A nanobody designed against a DUF2794 domain-containing protein

The target is a DUF2794 domain-containing protein from Alphaproteobacteria.

Target sequence: MSQVSNPKKSRRPLYFTRSELGLILAAYSARVAAGEWRDYALDHLTGSAAFSIFRHTHETPVYVIEKQQRHHKERPQFILRDNKRVLCKATMVQDVINHFDKLPRLISG

Starting nanobody, numbered sequentially along the chain: QVQLVESGGGLVQAGGSLRLSCAASGLTFEVLDMGWFRQAPGKEREFVAAIFLGEIIVYADSVKGRFTISRDNSKNTQYLQMNSLKPEDTAVYYCAAFVLTPSGGGRTELYWGQGTQVTVSS

Folding the sequences together gives this model.
Amino acid sequence: MSQVSNPKKSRRPLYFTRSELGLILAAYSARVAAGEWRDYALDHLTGSAAFSIFRHTHETPVYVIEKQQRHHKERPQFILRDNKRVLCKATMVQDVINHFDKLPRLISG
Amino acid sequence: QVQLVESGGGLVQAGGSLRLSCAASGLTFEVLDMGWFRQAPGKEREFVAAIFLGEIIVYADSVKGRFTISRDNSKNTQYLQMNSLKPEDTAVYYCAAFVLTPSGGGRTELYWGQGTQVTVSS
């Protein structure tokens, strides 16, 4: 008895899980309260997801949290970067969030 | 033009309860996230609670177990039920909304309400 197989699997965008987003948004919200950060953007692409943090609505992001997975069988990796360099890489989003406490807290106005 | 209108603030005894409401109007686009922040006199504004992406609920540690946030999407209204109130909960409570805009490409814009006073007496 022959089995009909799908001719092709489609690749879908990589997403943050609900738990991952909850941790990111809690940390983000503390900085929003202080007036340091005003906007965010979520992007979901093949093999990556990004949470972009903005100080002002019409600027480039000040920080980006990326989730990356090169192959579907590899563990995802989380990366915190600014506009110049990678600040932190980790396999768990909590370790990226812990790095938030090391970010500058001053708001120059 | 987006408008956020808070209500439900007032004076209450410690141990009491209040329910805050925030109605959003003037939207050409659905509100993506809604939440509450507060500012006590002489202190920095702090996060209280929010519902993100219509489903992810986040609370500040200081209010977990005492405050409950909910949202009625049919009315674009969120509620903050505040139980077991303490004098340190005294603050102006601000509604905030992140609104997904067409020009943002998945980017939000942050809007604030005018605030409602909550005073908890001992």

All structures and binding outcomes here are computed predictions, and none has been measured in an experiment.

The first variant carries Glu55Lys in the binder's CDR2, and predicted affinity is essentially unchanged. Glu55 forms a salt bridge with target Arg18, whereas lysine hydrogen-bonds to that residue through the backbone. Since reversing the charge costs so little, the salt bridge appears dispensable. The starting design remains the running best.

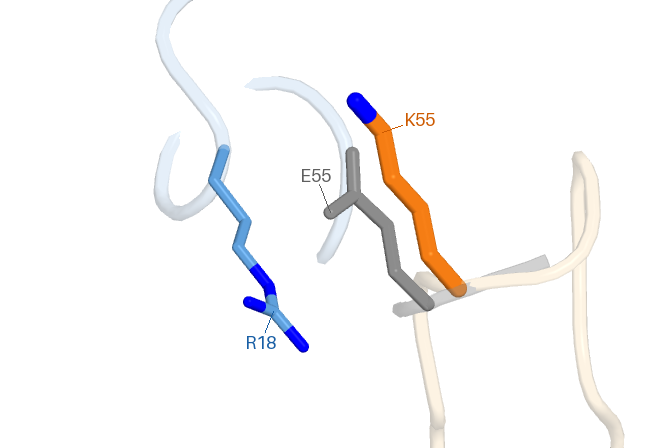
Glu55Lys beside target Arg18, with the old side chain in gray, the new one in orange and target residues in blue. The close-ups each come from a single predicted structure, whose polar contacts are dashed; the text follows the consensus of the predictions, so the two can differ.

Met34Val, in CDR1, weakens the modelled interaction. Neither side chain makes lasting contact with the target, but the pose shifts. Binder Phe52 and Phe98 gain contacts on the target helix, while binder Asp33 loses its hydrogen bond to target Tyr40, and framework Phe37 and Phe47 lose target Val32 and Ser29, respectively. The effect seems indirect, and the swap is dropped.

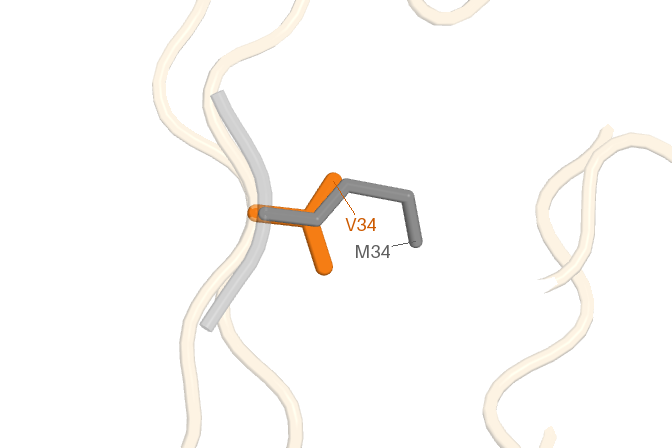
Met34Val, with the old binder overlaid on the new pose and no target residue near enough to draw.

The CDR2 swap Val58Arg is predicted to be tolerated. Valine rests against target Ala26, and the longer arginine lies against Gly22 of the same helix. Binder Leu53 picks up target Leu21 and Leu25 as binder Ile56 lets go of Leu21. These exchanges may roughly cancel, and the running best is unchanged.

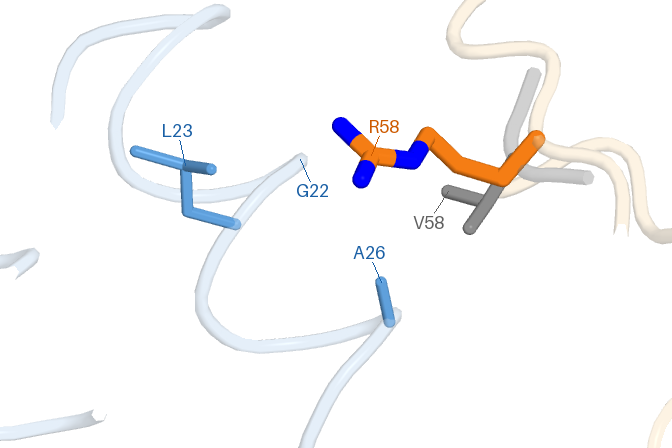
Val58Arg with target Gly22, Leu23 and Ala26.

With Gly106Lys in CDR3, predicted affinity increases. Glycine has no persistent target contact, and lysine only grazes the target stretch from Tyr40 to Asp43. Attraction to Asp43 or a change in loop flexibility is conceivable, but the contacts do not explain the gain. This variant becomes the running best.

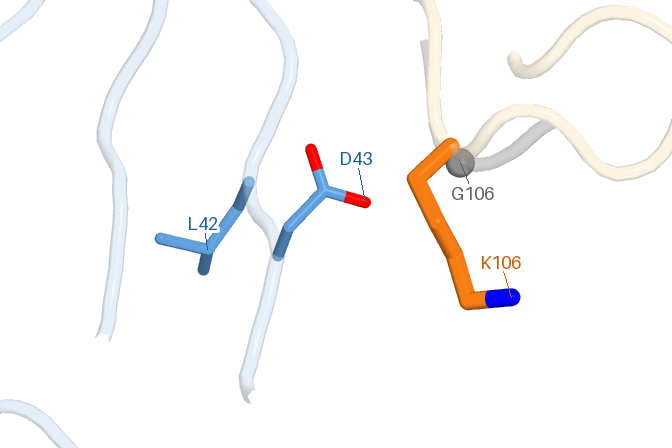
Gly106Lys with target Leu42 and Asp43.

Phe98Arg, also in CDR3, makes the modelled interaction stronger. Phenylalanine sits against target Tyr28, Val32 and Tyr40. Arginine keeps the packing against Tyr40, adds a hydrogen bond to it and forms a salt bridge with target Asp39. Nearby, binder Thr108 trades its hydrogen bonds with Tyr40 for one with target Thr57. Arginine probably suits this strand because its long stem can lie against the aromatic ring while its charged tip pairs with the acid. The swap is carried forward.

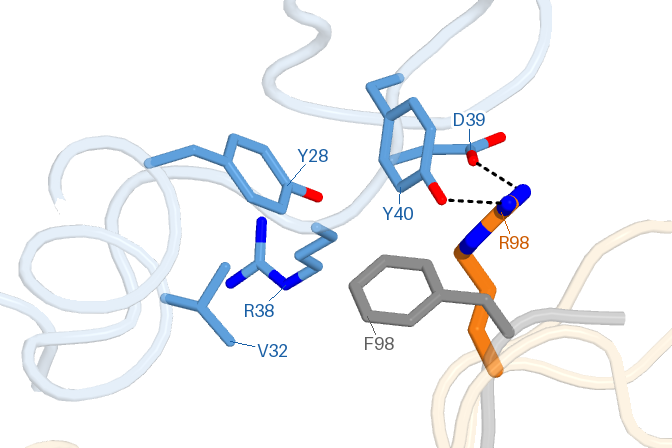
Phe98Arg with target Tyr28, Val32, Arg38, Asp39 and Tyr40.

Phe52Pro in CDR2 is predicted to be severely damaging. The phenylalanine ring contacts target Leu25 and Tyr40, spanning helix and strand, and with proline the binder cannot be placed reliably on the target. Proline removes that broad hydrophobic surface and also constrains the backbone, and either effect could be responsible. Phe52 is retained.

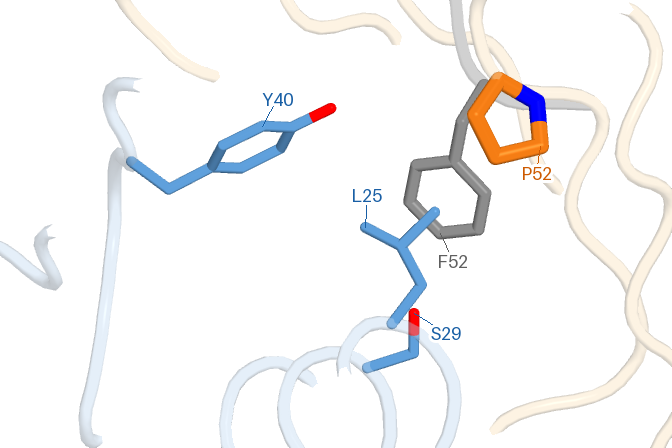
Phe52Pro with target Leu25, Ser29 and Tyr40.

Predicted affinity holds steady with Lys106Leu. In the running best, the lysine no longer has any consistent target contact, and leucine merely brushes target His58. A positive charge therefore seems unnecessary here, which argues against a simple electrostatic reason for the earlier gain. Lys106 stays.

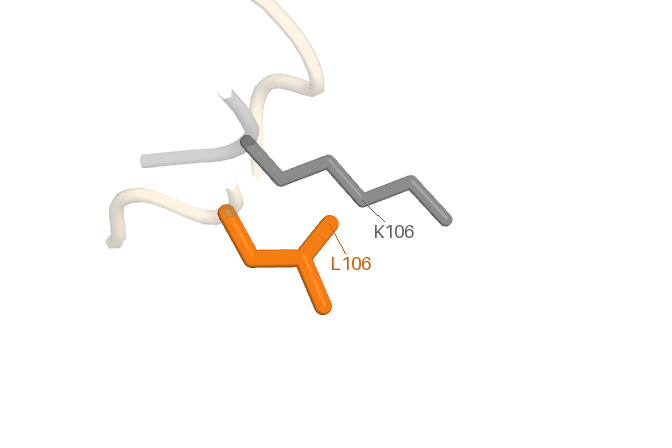
Lys106Leu, with no target residue within drawing range.

Leu53Met in CDR2 leaves the modelled interaction about as strong as before. Leucine only skims target Tyr40 and Leu42, while the more flexible methionine settles against both. The closer hydrophobic contact brings no evident benefit, and the swap is not adopted.

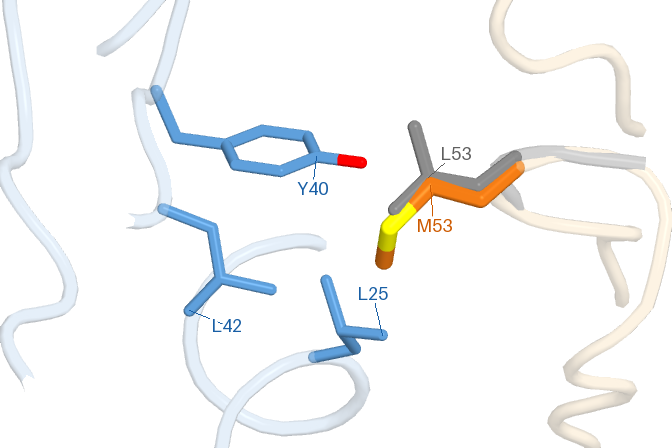
Leu53Met with target Leu25, Tyr40 and Leu42.

Glu55Val is predicted to be neutral. By this stage Glu55 holds target Arg18 through a backbone hydrogen bond, and valine does the same. Acidic, basic and hydrophobic residues have now performed alike here, suggesting that the side chain matters little. The running best keeps Glu55.

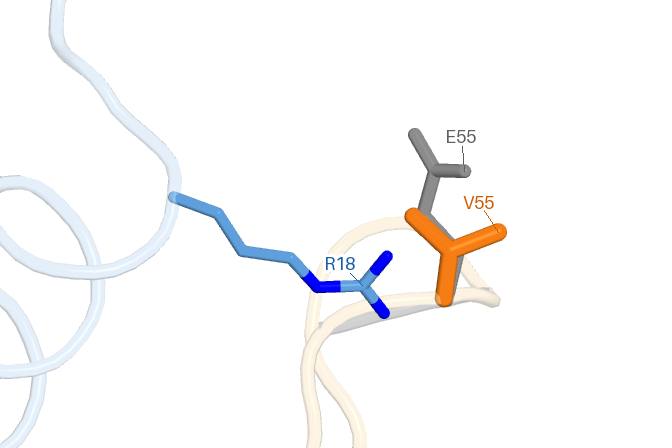
Glu55Val beside target Arg18.

Met34Val, applied this time to the binder carrying Arg98 and Lys106, has no appreciable effect on predicted affinity. Again, neither residue engages the target. The earlier penalty does not recur, possibly because the revised CDR3 holds the pose more firmly. Met34 is kept.

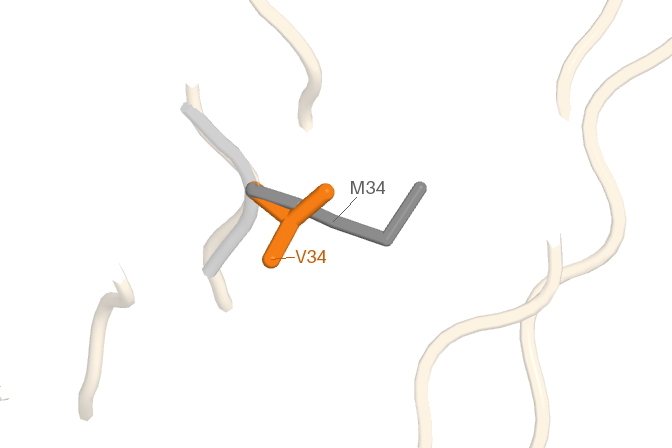
Met34Val in the later binder, with no target residue close enough to show.

The next variant combines Thr101Leu and Thr108Gly in CDR3, and the modelled interaction gets stronger. Thr101 has no stable target contact, whereas leucine rests against Thr57 in a target loop. Gly108 gives up threonine's packing against target Asp39, but its backbone hydrogen-bonds to Asp39 as well as Thr57. Binder Arg107 also gains a salt bridge with Asp39 and contact with target Phe54. Removing a side chain may let CDR3 draw closer while leucine adds hydrophobic contact, although neither swap can be credited alone. Both enter the running best.

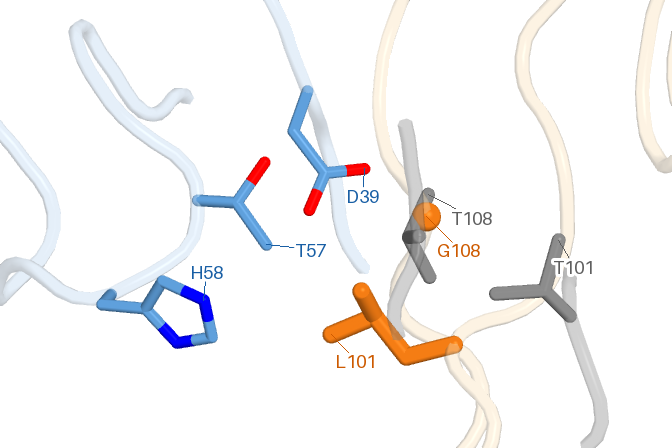
Thr101Leu and Thr108Gly with target Asp39, Thr57 and His58.

Predicted affinity decreases with Gly108Asp. Glycine's backbone hydrogen bonds to target Asp39 and Thr57 disappear, and aspartate forms no lasting replacement. Binder Leu101 also loses contact with Thr57, and Arg107 loses its hydrogen bond to that residue's backbone. An acid is probably unwelcome so near Asp39, and its bulk may unsettle the loop. Gly108 remains.

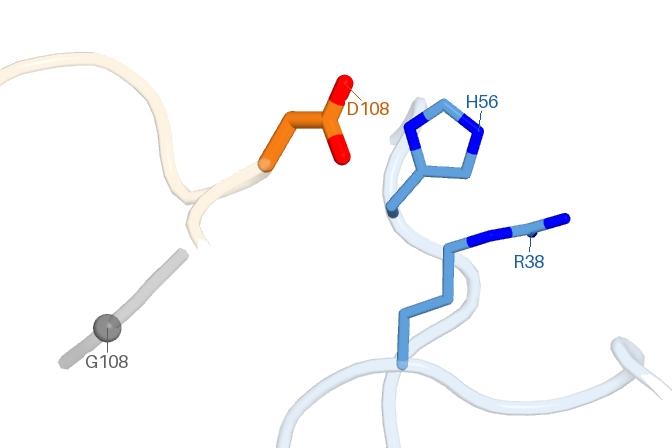
Gly108Asp with target Arg38 and His56, the old binder being overlaid on the new pose.

Asp33Val in CDR1 sharply weakens the modelled interaction. Aspartate both lies against target Tyr40 and hydrogen-bonds to it, and with valine no dependable binding pose emerges. A valine side chain cannot form hydrogen bonds, so this polar contact may be an anchor for the interface. The swap is discarded.

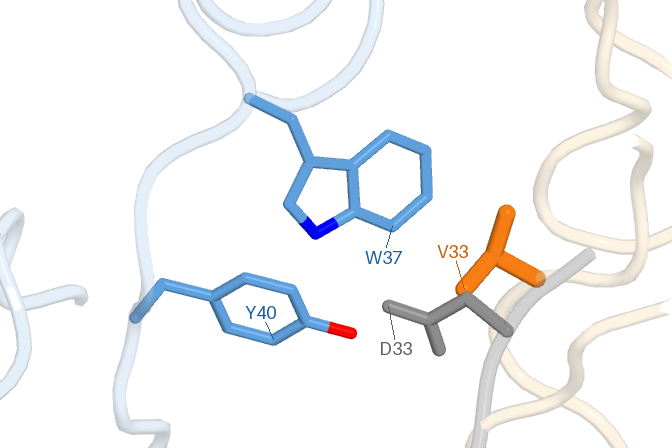
Asp33Val with target Trp37 and Tyr40.

Together, the CDR3 swaps Arg98Gly and Leu110Thr cause a large decrease in predicted affinity. Glycine retains none of arginine's interactions with target Asp39 and Tyr40. Threonine replaces leucine's packing against target Arg38 with a hydrogen bond to its backbone. Binder Arg107 also loses its salt bridge, and Leu101 comes away from target Thr57. Removing Arg98 is a plausible cause, but this variant cannot separate the swaps, and neither is kept.

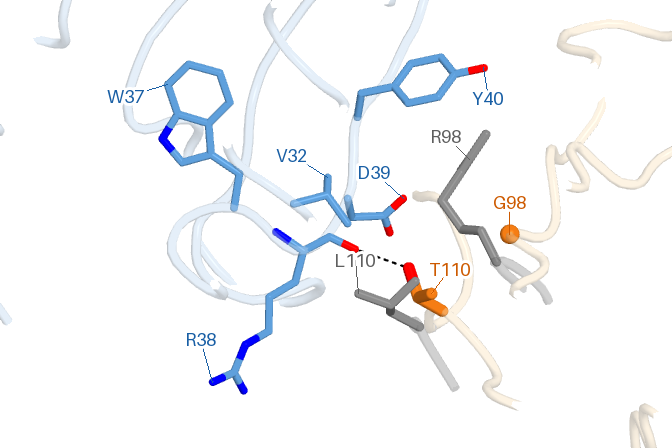
Arg98Gly and Leu110Thr with target Val32, Trp37, Arg38, Asp39 and Tyr40.

Arg98Leu on its own is predicted to be highly damaging. Leucine makes only glancing contact with target Arg38, Asp39 and Tyr40, and supplies neither the salt bridge nor the hydrogen bond. The losses at binder Arg107 and Leu101 recur. Arginine thus appears to support the surrounding CDR3 contacts in a way this shorter, nonpolar side chain cannot, and it stays in place.

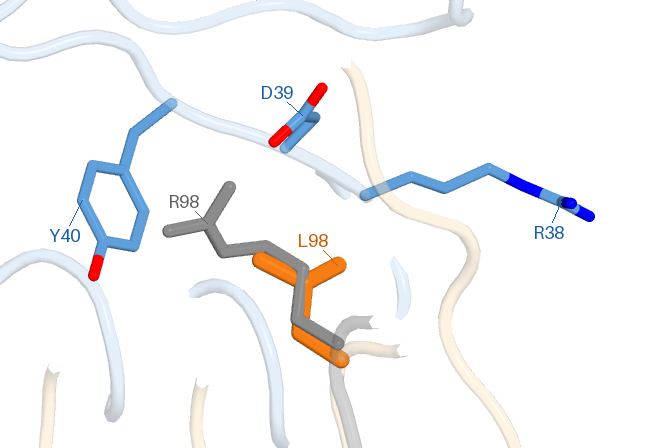
Arg98Leu with target Arg38, Asp39 and Tyr40.

The modelled interaction also gets much weaker with Arg98Glu. Glutamate puts a negative charge next to target Asp39, replacing an attraction with a likely repulsion, and the hydrogen bond to target Tyr40 is gone. Binder Leu101 and Arg107 again lose contacts. Because leucine fares badly too, the absence of arginine may matter as much as the clash of charges. The running best stands.

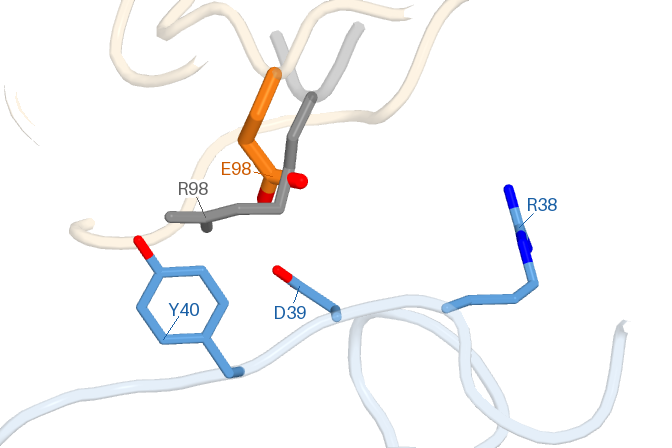
Arg98Glu with target Arg38, Asp39 and Tyr40.

Asp33Glu lowers predicted affinity. Glutamate preserves both the packing and the hydrogen bond with target Tyr40, but binder Arg98 loses its own hydrogen bond to that tyrosine. Binder Leu101 and Gly108 lose their links to target Thr57 and Asp39, respectively. The extra methylene probably disturbs the arrangement around Tyr40, so length seems to count alongside polarity. Asp33 is retained.

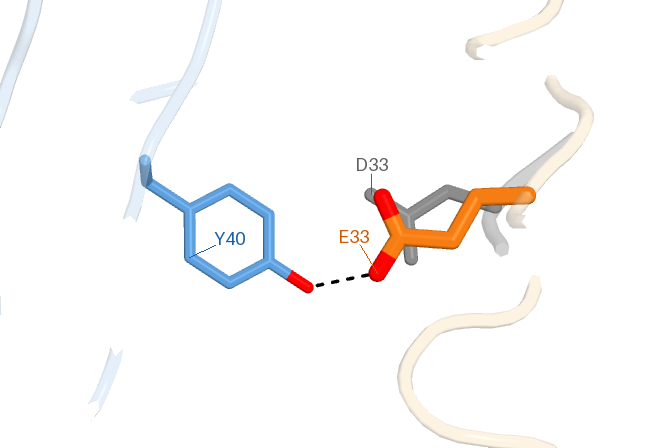
Asp33Glu beside target Tyr40.

With Leu110Phe, the modelled interaction gets weaker. Leucine lies along target Arg38, whereas the larger ring contacts target Val32 instead. Binder Glu109 gains contacts with target Thr57, but framework Arg45 loses its packing against target Ala33, as does binder Arg98 against Asp39. The added bulk may displace these neighbors, and the swap is not taken up.

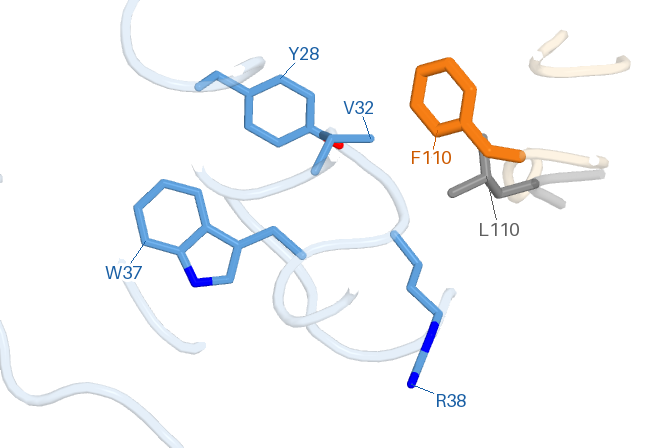
Leu110Phe with target Tyr28, Val32, Trp37 and Arg38.

The best design overall carries Phe98Arg, Thr101Leu, Gly106Lys and Thr108Gly, all in CDR3. Its predicted affinity is far higher than that of the starting nanobody, and its interface is modelled with confidence.

Final sequence: QVQLVESGGGLVQAGGSLRLSCAASGLTFEVLDMGWFRQAPGKEREFVAAIFLGEIIVYADSVKGRFTISRDNSKNTQYLQMNSLKPEDTAVYYCAARVLLPSGGKRGELYWGQGTQVTVSS

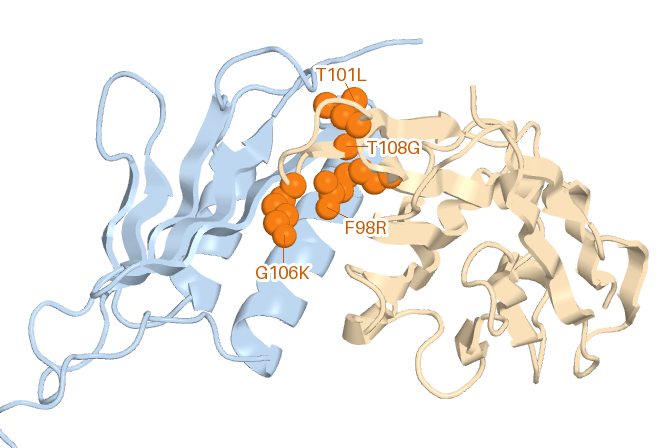
The final complex, with the target in pale blue, the binder in pale orange and side chains that differ from the start as orange spheres.

Against this target, the predictions favor a binder built around target Asp39 and Tyr40. That means arginine at binder position 98 to engage both, a short hydrogen-bonding aspartate at 33 facing Tyr40, and phenylalanine at 52 reaching from Tyr40 to target Leu25. In CDR3, Leu101 and Gly108 are favored as a pair, with Arg107 linking target Asp39 to Thr57 and Leu110 lying along target Arg38. The target helix is covered largely by hydrophobic binder residues, including Phe37, Phe47, Ile56 and Trp112, although these were not varied. Binder positions 53, 55 and 58 accept the alternatives tried, and at 106 leucine serves about as well as lysine. The predictions disfavor acids at 98 or 108 near target Asp39, leucine in place of Arg98, valine or glutamate at 33, proline at 52 and a bulky phenylalanine at 110.